Editing a nanobody against the easA carrier domain

The target is the carrier domain of the nonribosomal peptide synthetase easA from Emericella nidulans.

Target sequence: TNNEVVEKDIREICAEVLRRPVGKIKLDKSFIAQGGDSLLAIKLMARCGEAGYTITINDMLQATSIRELCQSVKLAE

Starting nanobody, numbered sequentially along the chain, as is the target: QVQLVESGGGLVQAGGSLRLSCAASGSLSSNSLQGWYRQAPGKQRELVAVINSNGNARYADSVEGRSTISSDNAKNTVYLQLSSLKPEDTAVYYCNAVLYSPTRGYDVTDYWGQGTQVTVSS

Predicted complex (target, then binder):
Amino acid sequence: TNNEVVEKDIREICAEVLRRPVGKIKLDKSFIAQGGDSLLAIKLMARCGEAGYTITINDMLQATSIRELCQSVKLAE
Amino acid sequence: QVQLVESGGGLVQAGGSLRLSCAASGSLSSNSLQGWYRQAPGKQRELVAVINSNGNARYADSVEGRSTISSDNAKNTVYLQLSSLKPEDTAVYYCNAVLYSPTRGYDVTDYWGQGTQVTVSS
């Protein structure tokens, strides 16, 4: 439920950052494995923060998948 | 302000291994990402591996399982160990460091090395 909303939102942001259709973003793969790089990772962190989700660079590197990353997300504020 | 110098490239047979080194002219802040990129002739530069100041690393699919990125903070050096090399790994490999602010709206500063050639013969 709440995790489903977070996963949907983060997946959409990943799609925007990677410039891919949202349906091409695999939840079982990491951001880096799907075409992310150092600058795009920082952009993802910033965009998620704007949407109210706190993600650190460390969280992104530790997560083995977008699904796992979503489990580490904290609500901003 | 930060200079990055790569070394360790060269000619190697398919199936072989190389260790690339990237020495930085000074210490990087804890809000930094270091990594390796590569560019083959006629292709865009692509990420190979990235490591943060805590030692957490992530790899591109093309090298997953065949590469290891590591750091030696005492020497301000990041290493990329490449194994099971294939001719398609032939490229100029570039060291990169990105410094960022952890808060919204701050500038990102990046630094690039001059590159080191890796050539994998079949």

Everything said here about structures and binding comes from computational prediction, with no experimental measurement behind it.

The first variant, Y100L/D110L, changes two positions in the nanobody's CDR3 loop, and its predicted effect is strongly negative. In the starting design, which is the running best, Y100 lies against the target's I42, M45 and I57, while D110 only grazes the target's L39. The variant cannot be placed on the target with confidence, so there are no new contacts to compare. Leucine is hydrophobic but lacks the reach and flat face of tyrosine, and it may cover this nonpolar patch poorly. The loss of the charge at position 110 could also contribute.

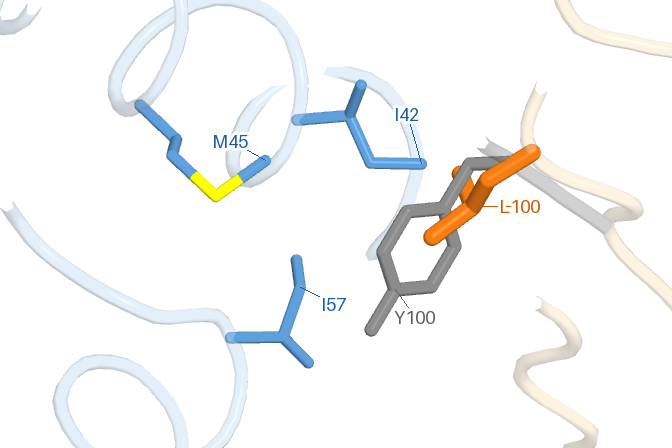
Close-up of Y100L beside target residues I42, M45 and I57, with the old side chain in gray, the new one in orange and the target's residues in blue. Dashes in these pictures mark polar contacts in a single prediction; some don't hold up in repeat predictions, and the text doesn't count them.

For N56R/R58K, both in CDR2, the predicted effect is neutral. Arginine at 56 does what asparagine did, hydrogen bonding to the target's N58 and resting on its L61 and Q62. At 58, the original arginine lies on the target's I32 and L61 and forms hydrogen bonds to the backbone of L61, Q62 and A63. Lysine keeps all of this except the bond to Q62. Both residues offer a greasy stalk ending in a hydrogen bond donor, which probably explains the easy exchange. The running best stays as it is.

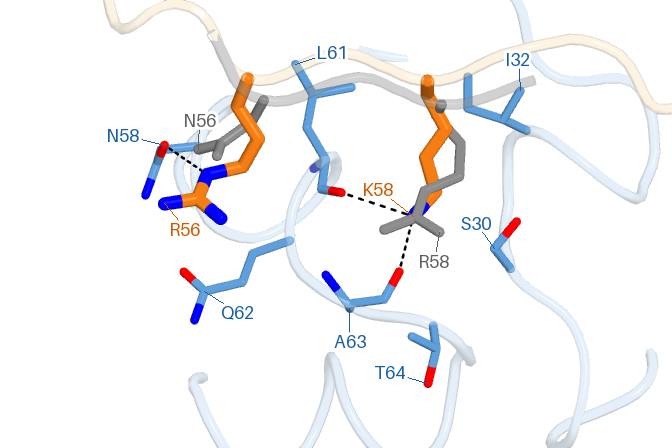
Close-up of N56R and R58K with target residues including I32, N58, L61, Q62 and A63.

The CDR3 variant V98K/P102S has a strongly negative predicted effect. The nanobody's V98 normally sits against the target's L39, whereas P102 makes no consistent contact, and with both replaced no reliable binding mode emerges. A charged lysine is a poor partner for leucine and is costly to bury, which makes it a plausible cause. Removing a proline can also loosen a loop, however, and this variant cannot separate the two effects.

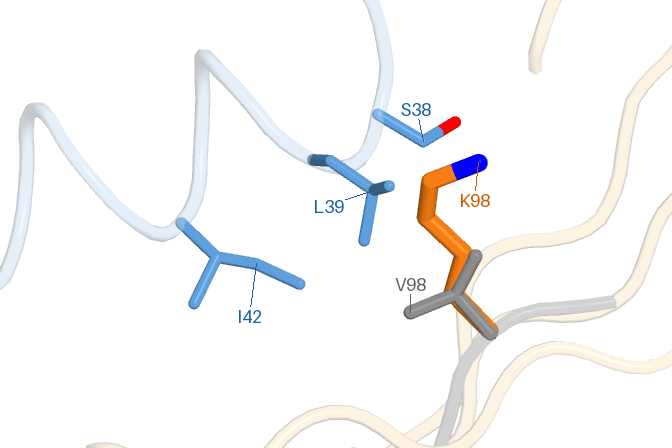
Close-up of V98K near target residues S38, L39 and I42, with the variant superimposed on the earlier design's pose.

With R58L alone, the predicted effect is negative, and the complex no longer takes a well-defined arrangement. Leucine could in principle lie against the target's I32 and L61, but its side chain has nothing to donate to the backbone of L61, Q62 and A63. Taken with the tolerance of lysine, this suggests that nanobody position 58 needs a polar tip as well as a surface for packing.

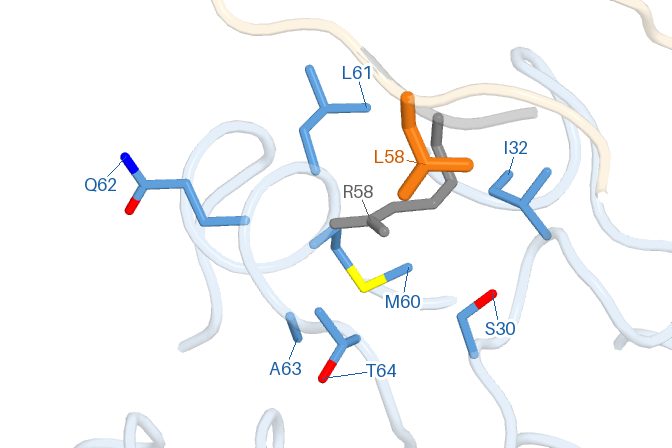
Close-up of R58L with target residues including I32, L61, Q62 and A63.

S101R, in CDR3, comes out neutral in its predicted effect. Serine only brushes the target's M45, and the much longer arginine does no more. The position seems to have room for a large charged residue without offering it a partner, and the edit is not kept.

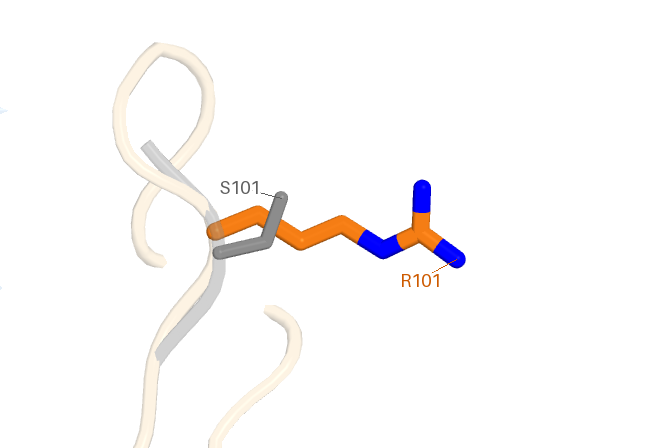
Close-up of S101R, with no target residue near enough to be drawn.

The predicted effect of the CDR2 edit N52A is also neutral. Asparagine hydrogen bonds to the target's N58 and leans on its L61, while alanine makes only glancing contact with these two and with the target's I57. Meanwhile the nanobody's V50 comes to rest against L61, which may make up for some of the loss. A hydrogen bond in a model is not necessarily essential, since polar groups that lose each other can often bond to water instead. The running best keeps N52.

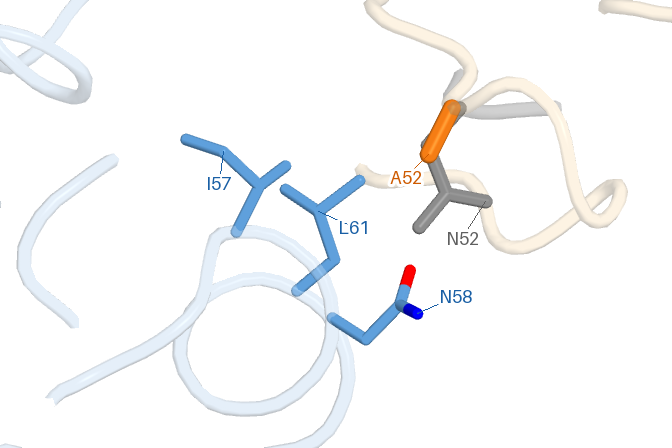
Close-up of N52A with target residues I57, N58 and L61.

Y100D returns to CDR3 with a single edit, and the predicted effect is strongly negative. The tyrosine that covered the target's I42, M45 and I57 gives way to a short, charged side chain, and no dependable complex is found. Here the loss can be assigned to position 100 itself. A large aromatic ring appears well suited to this hydrophobic patch, a reading that also fits the earlier variant containing leucine.

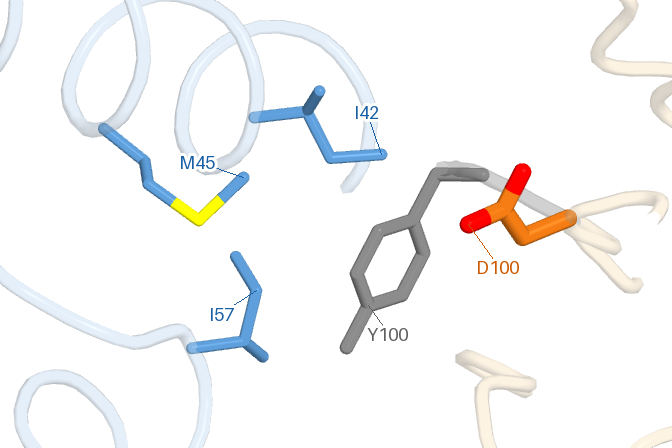
Close-up of Y100D with target residues I42, M45 and I57, the variant being overlaid on the earlier design's pose.

Combining I51L/R58K in CDR2 gives a neutral predicted effect. The nanobody's I51 has only a marginal contact with the target's L61, and leucine has no lasting contact at all. Lysine at 58 behaves as before, lying on the target's I32 and L61 and bonding to the backbone of L61 and A63. Its repeated tolerance suggests that arginine's bond to the target's Q62 is dispensable. Neither edit is carried forward.

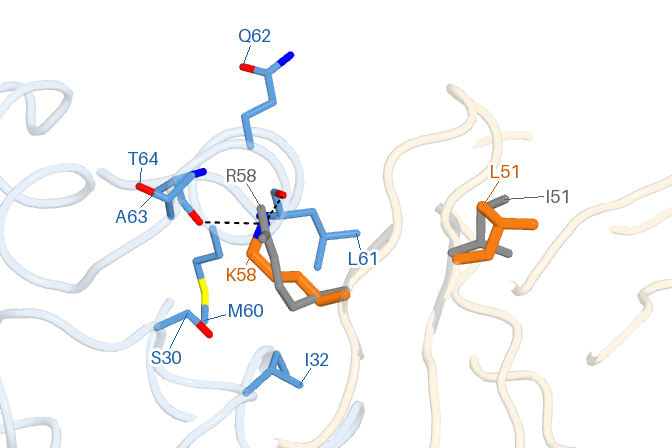
Close-up of I51L and R58K with target residues including I32, L61, Q62 and A63.

I51V likewise has no appreciable predicted effect. Valine skims the target's L61 just as isoleucine does. This CDR2 position seems to contribute little to the interface, so similar aliphatic residues can stand in for one another, and the starting design remains the running best.

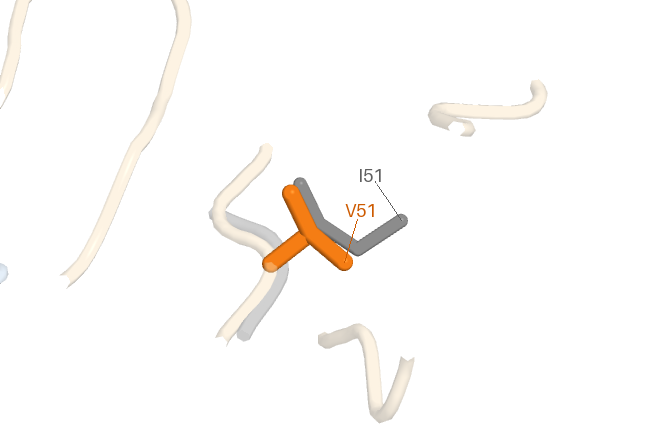
Close-up of I51V, where no target residue lies close enough to be shown.

One position earlier in CDR2, V50Y has a strongly negative predicted effect. Valine sits in light contact with the target's I32, S38 and L61, and the tyrosine variant has no trustworthy placement. Light contact does not always mean spare room. With target residues on several sides, a bulky ring probably cannot fit without pushing the two proteins apart.

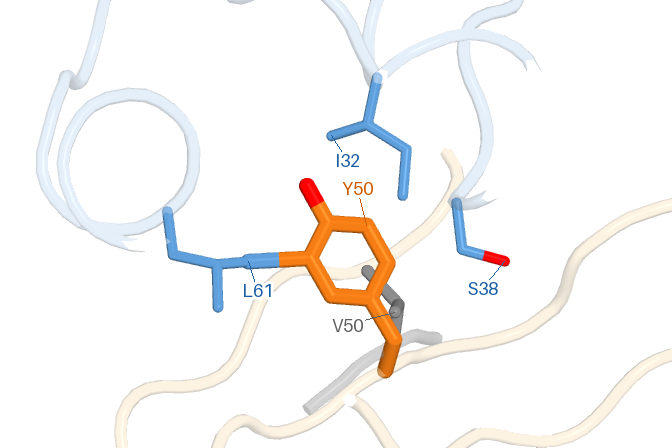
Close-up of V50Y with target residues I32, S38 and L61.

N54G/V108Y pairs an edit in CDR2 with one in CDR3, and the predicted effect is positive. Glycine at 54 gives up the asparagine's hydrogen bond to the target's N58 and makes no stable contact. At 108, valine lay against the target's I42, and tyrosine lies against L39 instead. The larger ring may cover this hydrophobic helix surface better, or glycine may ease the turn in CDR2, but neither edit is tested alone. This variant becomes the running best, and both edits are carried forward. In its model, the nanobody's Y106 rests on the target's K43 and A46 and hydrogen bonds to R47, while R58 also reaches the target's T64.

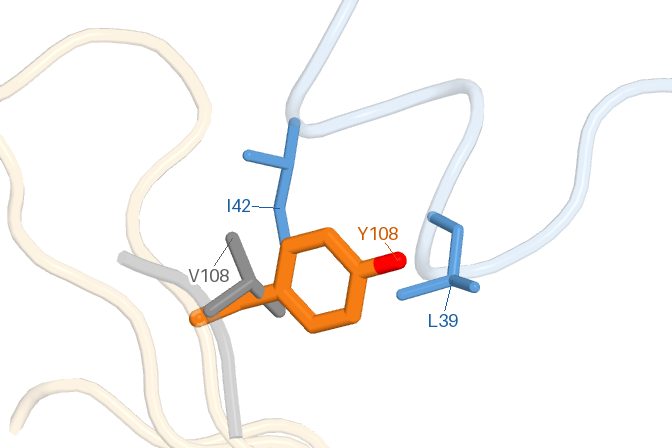
Close-up of V108Y with target residues L39 and I42.

On this new background, the predicted effect of the CDR2 pair A57W/R58Q is neutral. Tryptophan at 57, for all its size, only grazes the target's L61, as alanine did. Glutamine at 58 keeps the packing on the target's I32 and L61 and the backbone bonds to L61 and A63. It lets go of Q62 and T64 and adds a hydrogen bond to the target's S30. The nanobody's N56 also settles against Q62. A neutral pair can mean that neither edit matters or that the two offset each other, and the running best is unchanged.

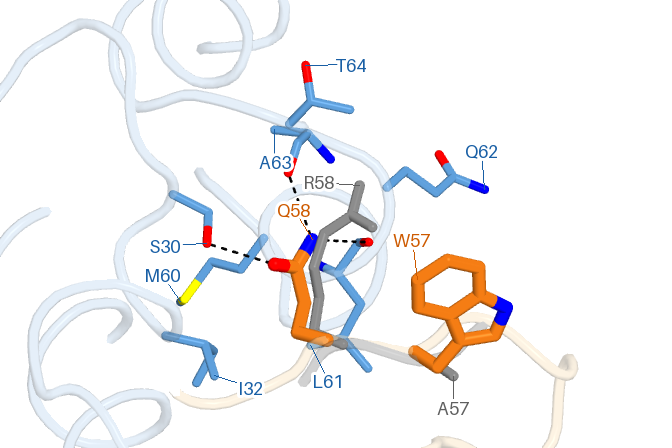
Close-up of A57W and R58Q with target residues including S30, I32, L61 and A63.

For N56G in CDR2, the predicted effect is negative. In the running best, the asparagine lies against the target's L61, and glycine leaves only a faint contact there. Since arginine was accepted at this position in an earlier pair, what seems to matter is having a side chain to help cover L61. The extra backbone flexibility of glycine may add to the cost.

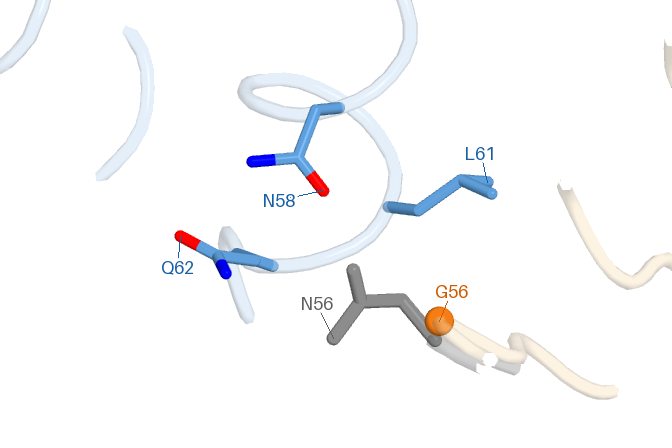
Close-up of N56G with target residues N58, L61 and Q62.

Taken alone, A57W has a negative predicted effect. The tryptophan again does little more than brush the target's L61. Around it, the nanobody's N56 gains packing and a hydrogen bond with the target's Q62, and its V98 gains contact with the target's I42, while R58 loses its bond to the Q62 backbone. These mixed shifts do not clearly explain the result. They do show that a variant can pick up contacts and still be predicted to bind less well.

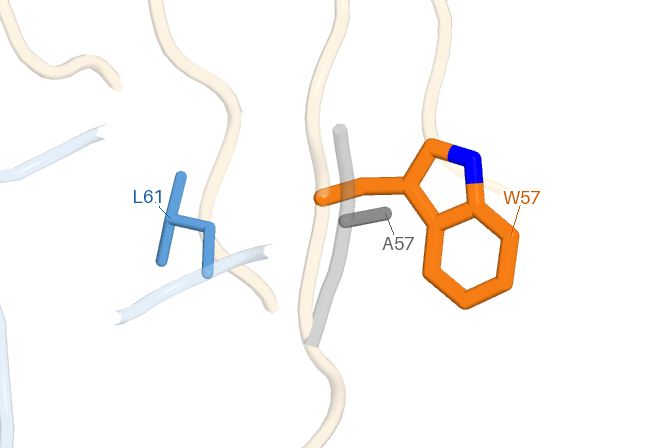
Close-up of A57W with target residue L61.

The predicted effect of R58Y/Y106D, which spans CDR2 and CDR3, is strongly negative. No convincing complex is obtained, and two well-connected residues are gone. A rigid tyrosine at 58 may be unable to follow arginine's path to the target's backbone at L61 to A63. Aspartate at 106 might seem a match for the target's positively charged K43 and R47, but it removes the ring that lay on K43 and A46. Either edit, or both, could account for the loss.

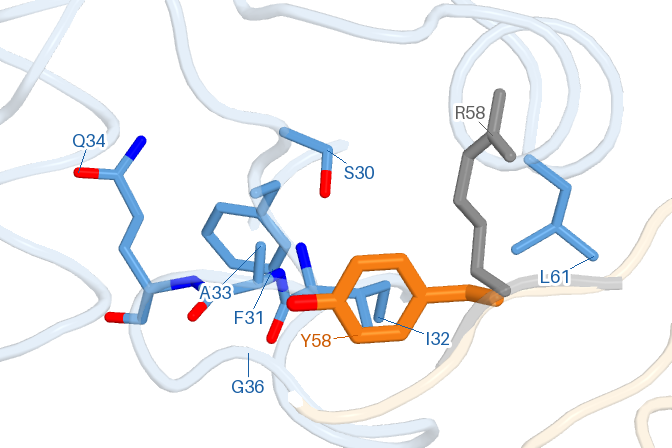
Close-up of R58Y with target residues including S30, I32 and L61, shown with the variant placed on the earlier design's pose.

R58I/G105W, another pairing of CDR2 and CDR3, also has a strongly negative predicted effect, and its placement on the target is uncertain. Isoleucine, like leucine, has no polar group to replace arginine's bonds to the target's backbone. The nanobody's G105 passes close to the target's I42 and A46, where a tryptophan could collide with the helix or distort the loop. How much each edit contributes is unresolved.

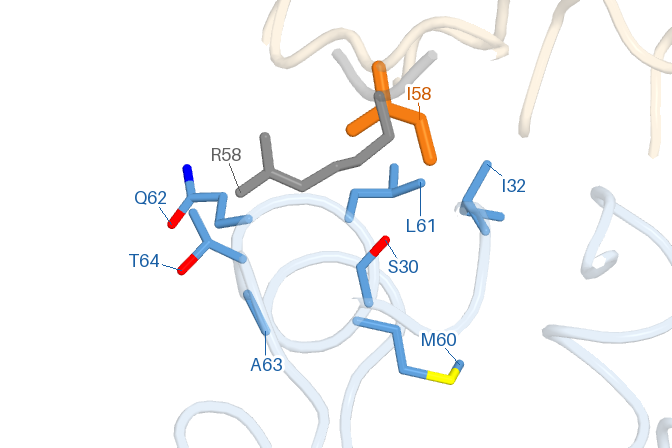
Close-up of R58I with target residues including I32, L61, Q62 and A63.

With R58Q by itself, the predicted effect is positive. As in the earlier pair, glutamine lies on the target's I32 and L61, bonds to the backbone of L61 and A63, and gains a hydrogen bond to S30, while giving up Q62 and T64. Its uncharged amide can both donate and accept hydrogen bonds and is cheaper to bury than a charge, which may be why it suits this site. The separate results now suggest that A57W masked this benefit when the two came together. R58Q joins N54G and V108Y in the running best.

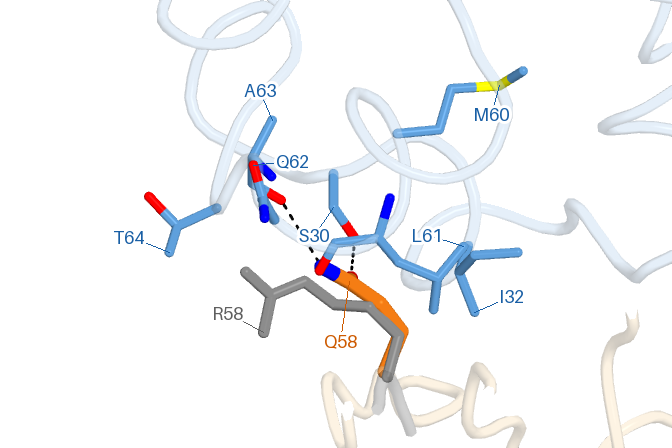
Close-up of R58Q with target residues including S30, I32, L61 and A63.

N96S, at the base of CDR3, has a negative predicted effect. Asparagine makes only slight contact with the target's S38, and the shorter serine has no persistent contact. So small a change at the interface hardly explains the outcome, although the asparagine may help support the loop. The edit is not kept.

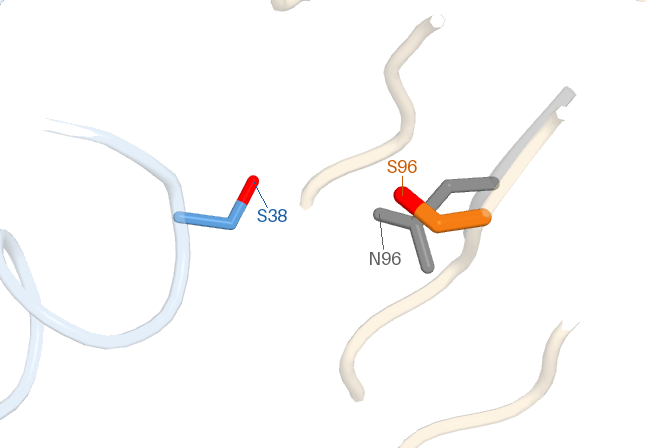
Close-up of N96S with target residue S38.

The best design overall is N54G/R58Q/V108Y. Relative to the starting nanobody its predicted effect is strongly positive, though the modelled interface carries only moderate confidence.

Final sequence: QVQLVESGGGLVQAGGSLRLSCAASGSLSSNSLQGWYRQAPGKQRELVAVINSGGNAQYADSVEGRSTISSDNAKNTVYLQLSSLKPEDTAVYYCNAVLYSPTRGYDYTDYWGQGTQVTVSS

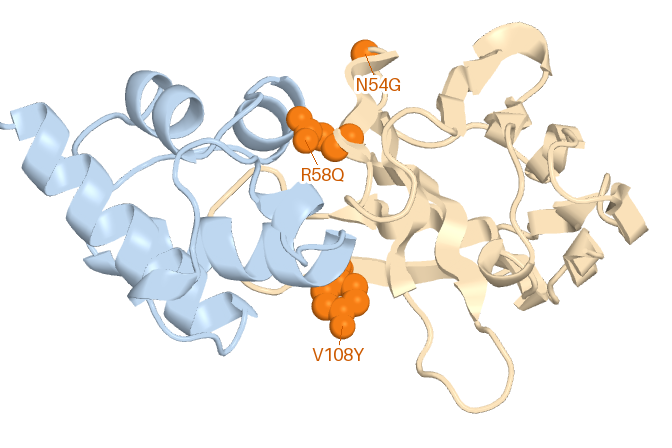
The whole final complex, with the target in pale blue, the nanobody in pale orange and the side chains that differ from the start as orange spheres.

Against this target, the predictions favor hydrophobic and aromatic side chains in CDR3, laid along the helical surface. In the final model, the nanobody's Y100 covers the target's I42 and I57, V98 meets L39, Y108 spans L39 and I42, and Y106 rests on K43 and A46. The evidence is most direct for Y100, since the others were edited only in pairs.

Around the target's I32 and L61, the predictions favor a nanobody residue at 58 that packs with its stalk and hydrogen bonds with its tip. Glutamine does best, and arginine and lysine are workable. They also favor a compact valine at 50 and a side chain at 56 to help cover L61, while the hydrogen bonds from 52 and 54 to the target's N58 appear expendable. Several unedited nanobody residues complete the modelled interface: L33 lies on the target's S38, I57 and L61, Y37 and L47 meet its D37, and D61 forms a salt bridge with its K29.

The predictions argue against a charge at nanobody position 100, a hydrophobic replacement at 58, bulky rings at 50 or 57, glycine at 56 and serine at 96. Paired edits add more tentative warnings about lysine at 98, tryptophan at 105 and aspartate at 106.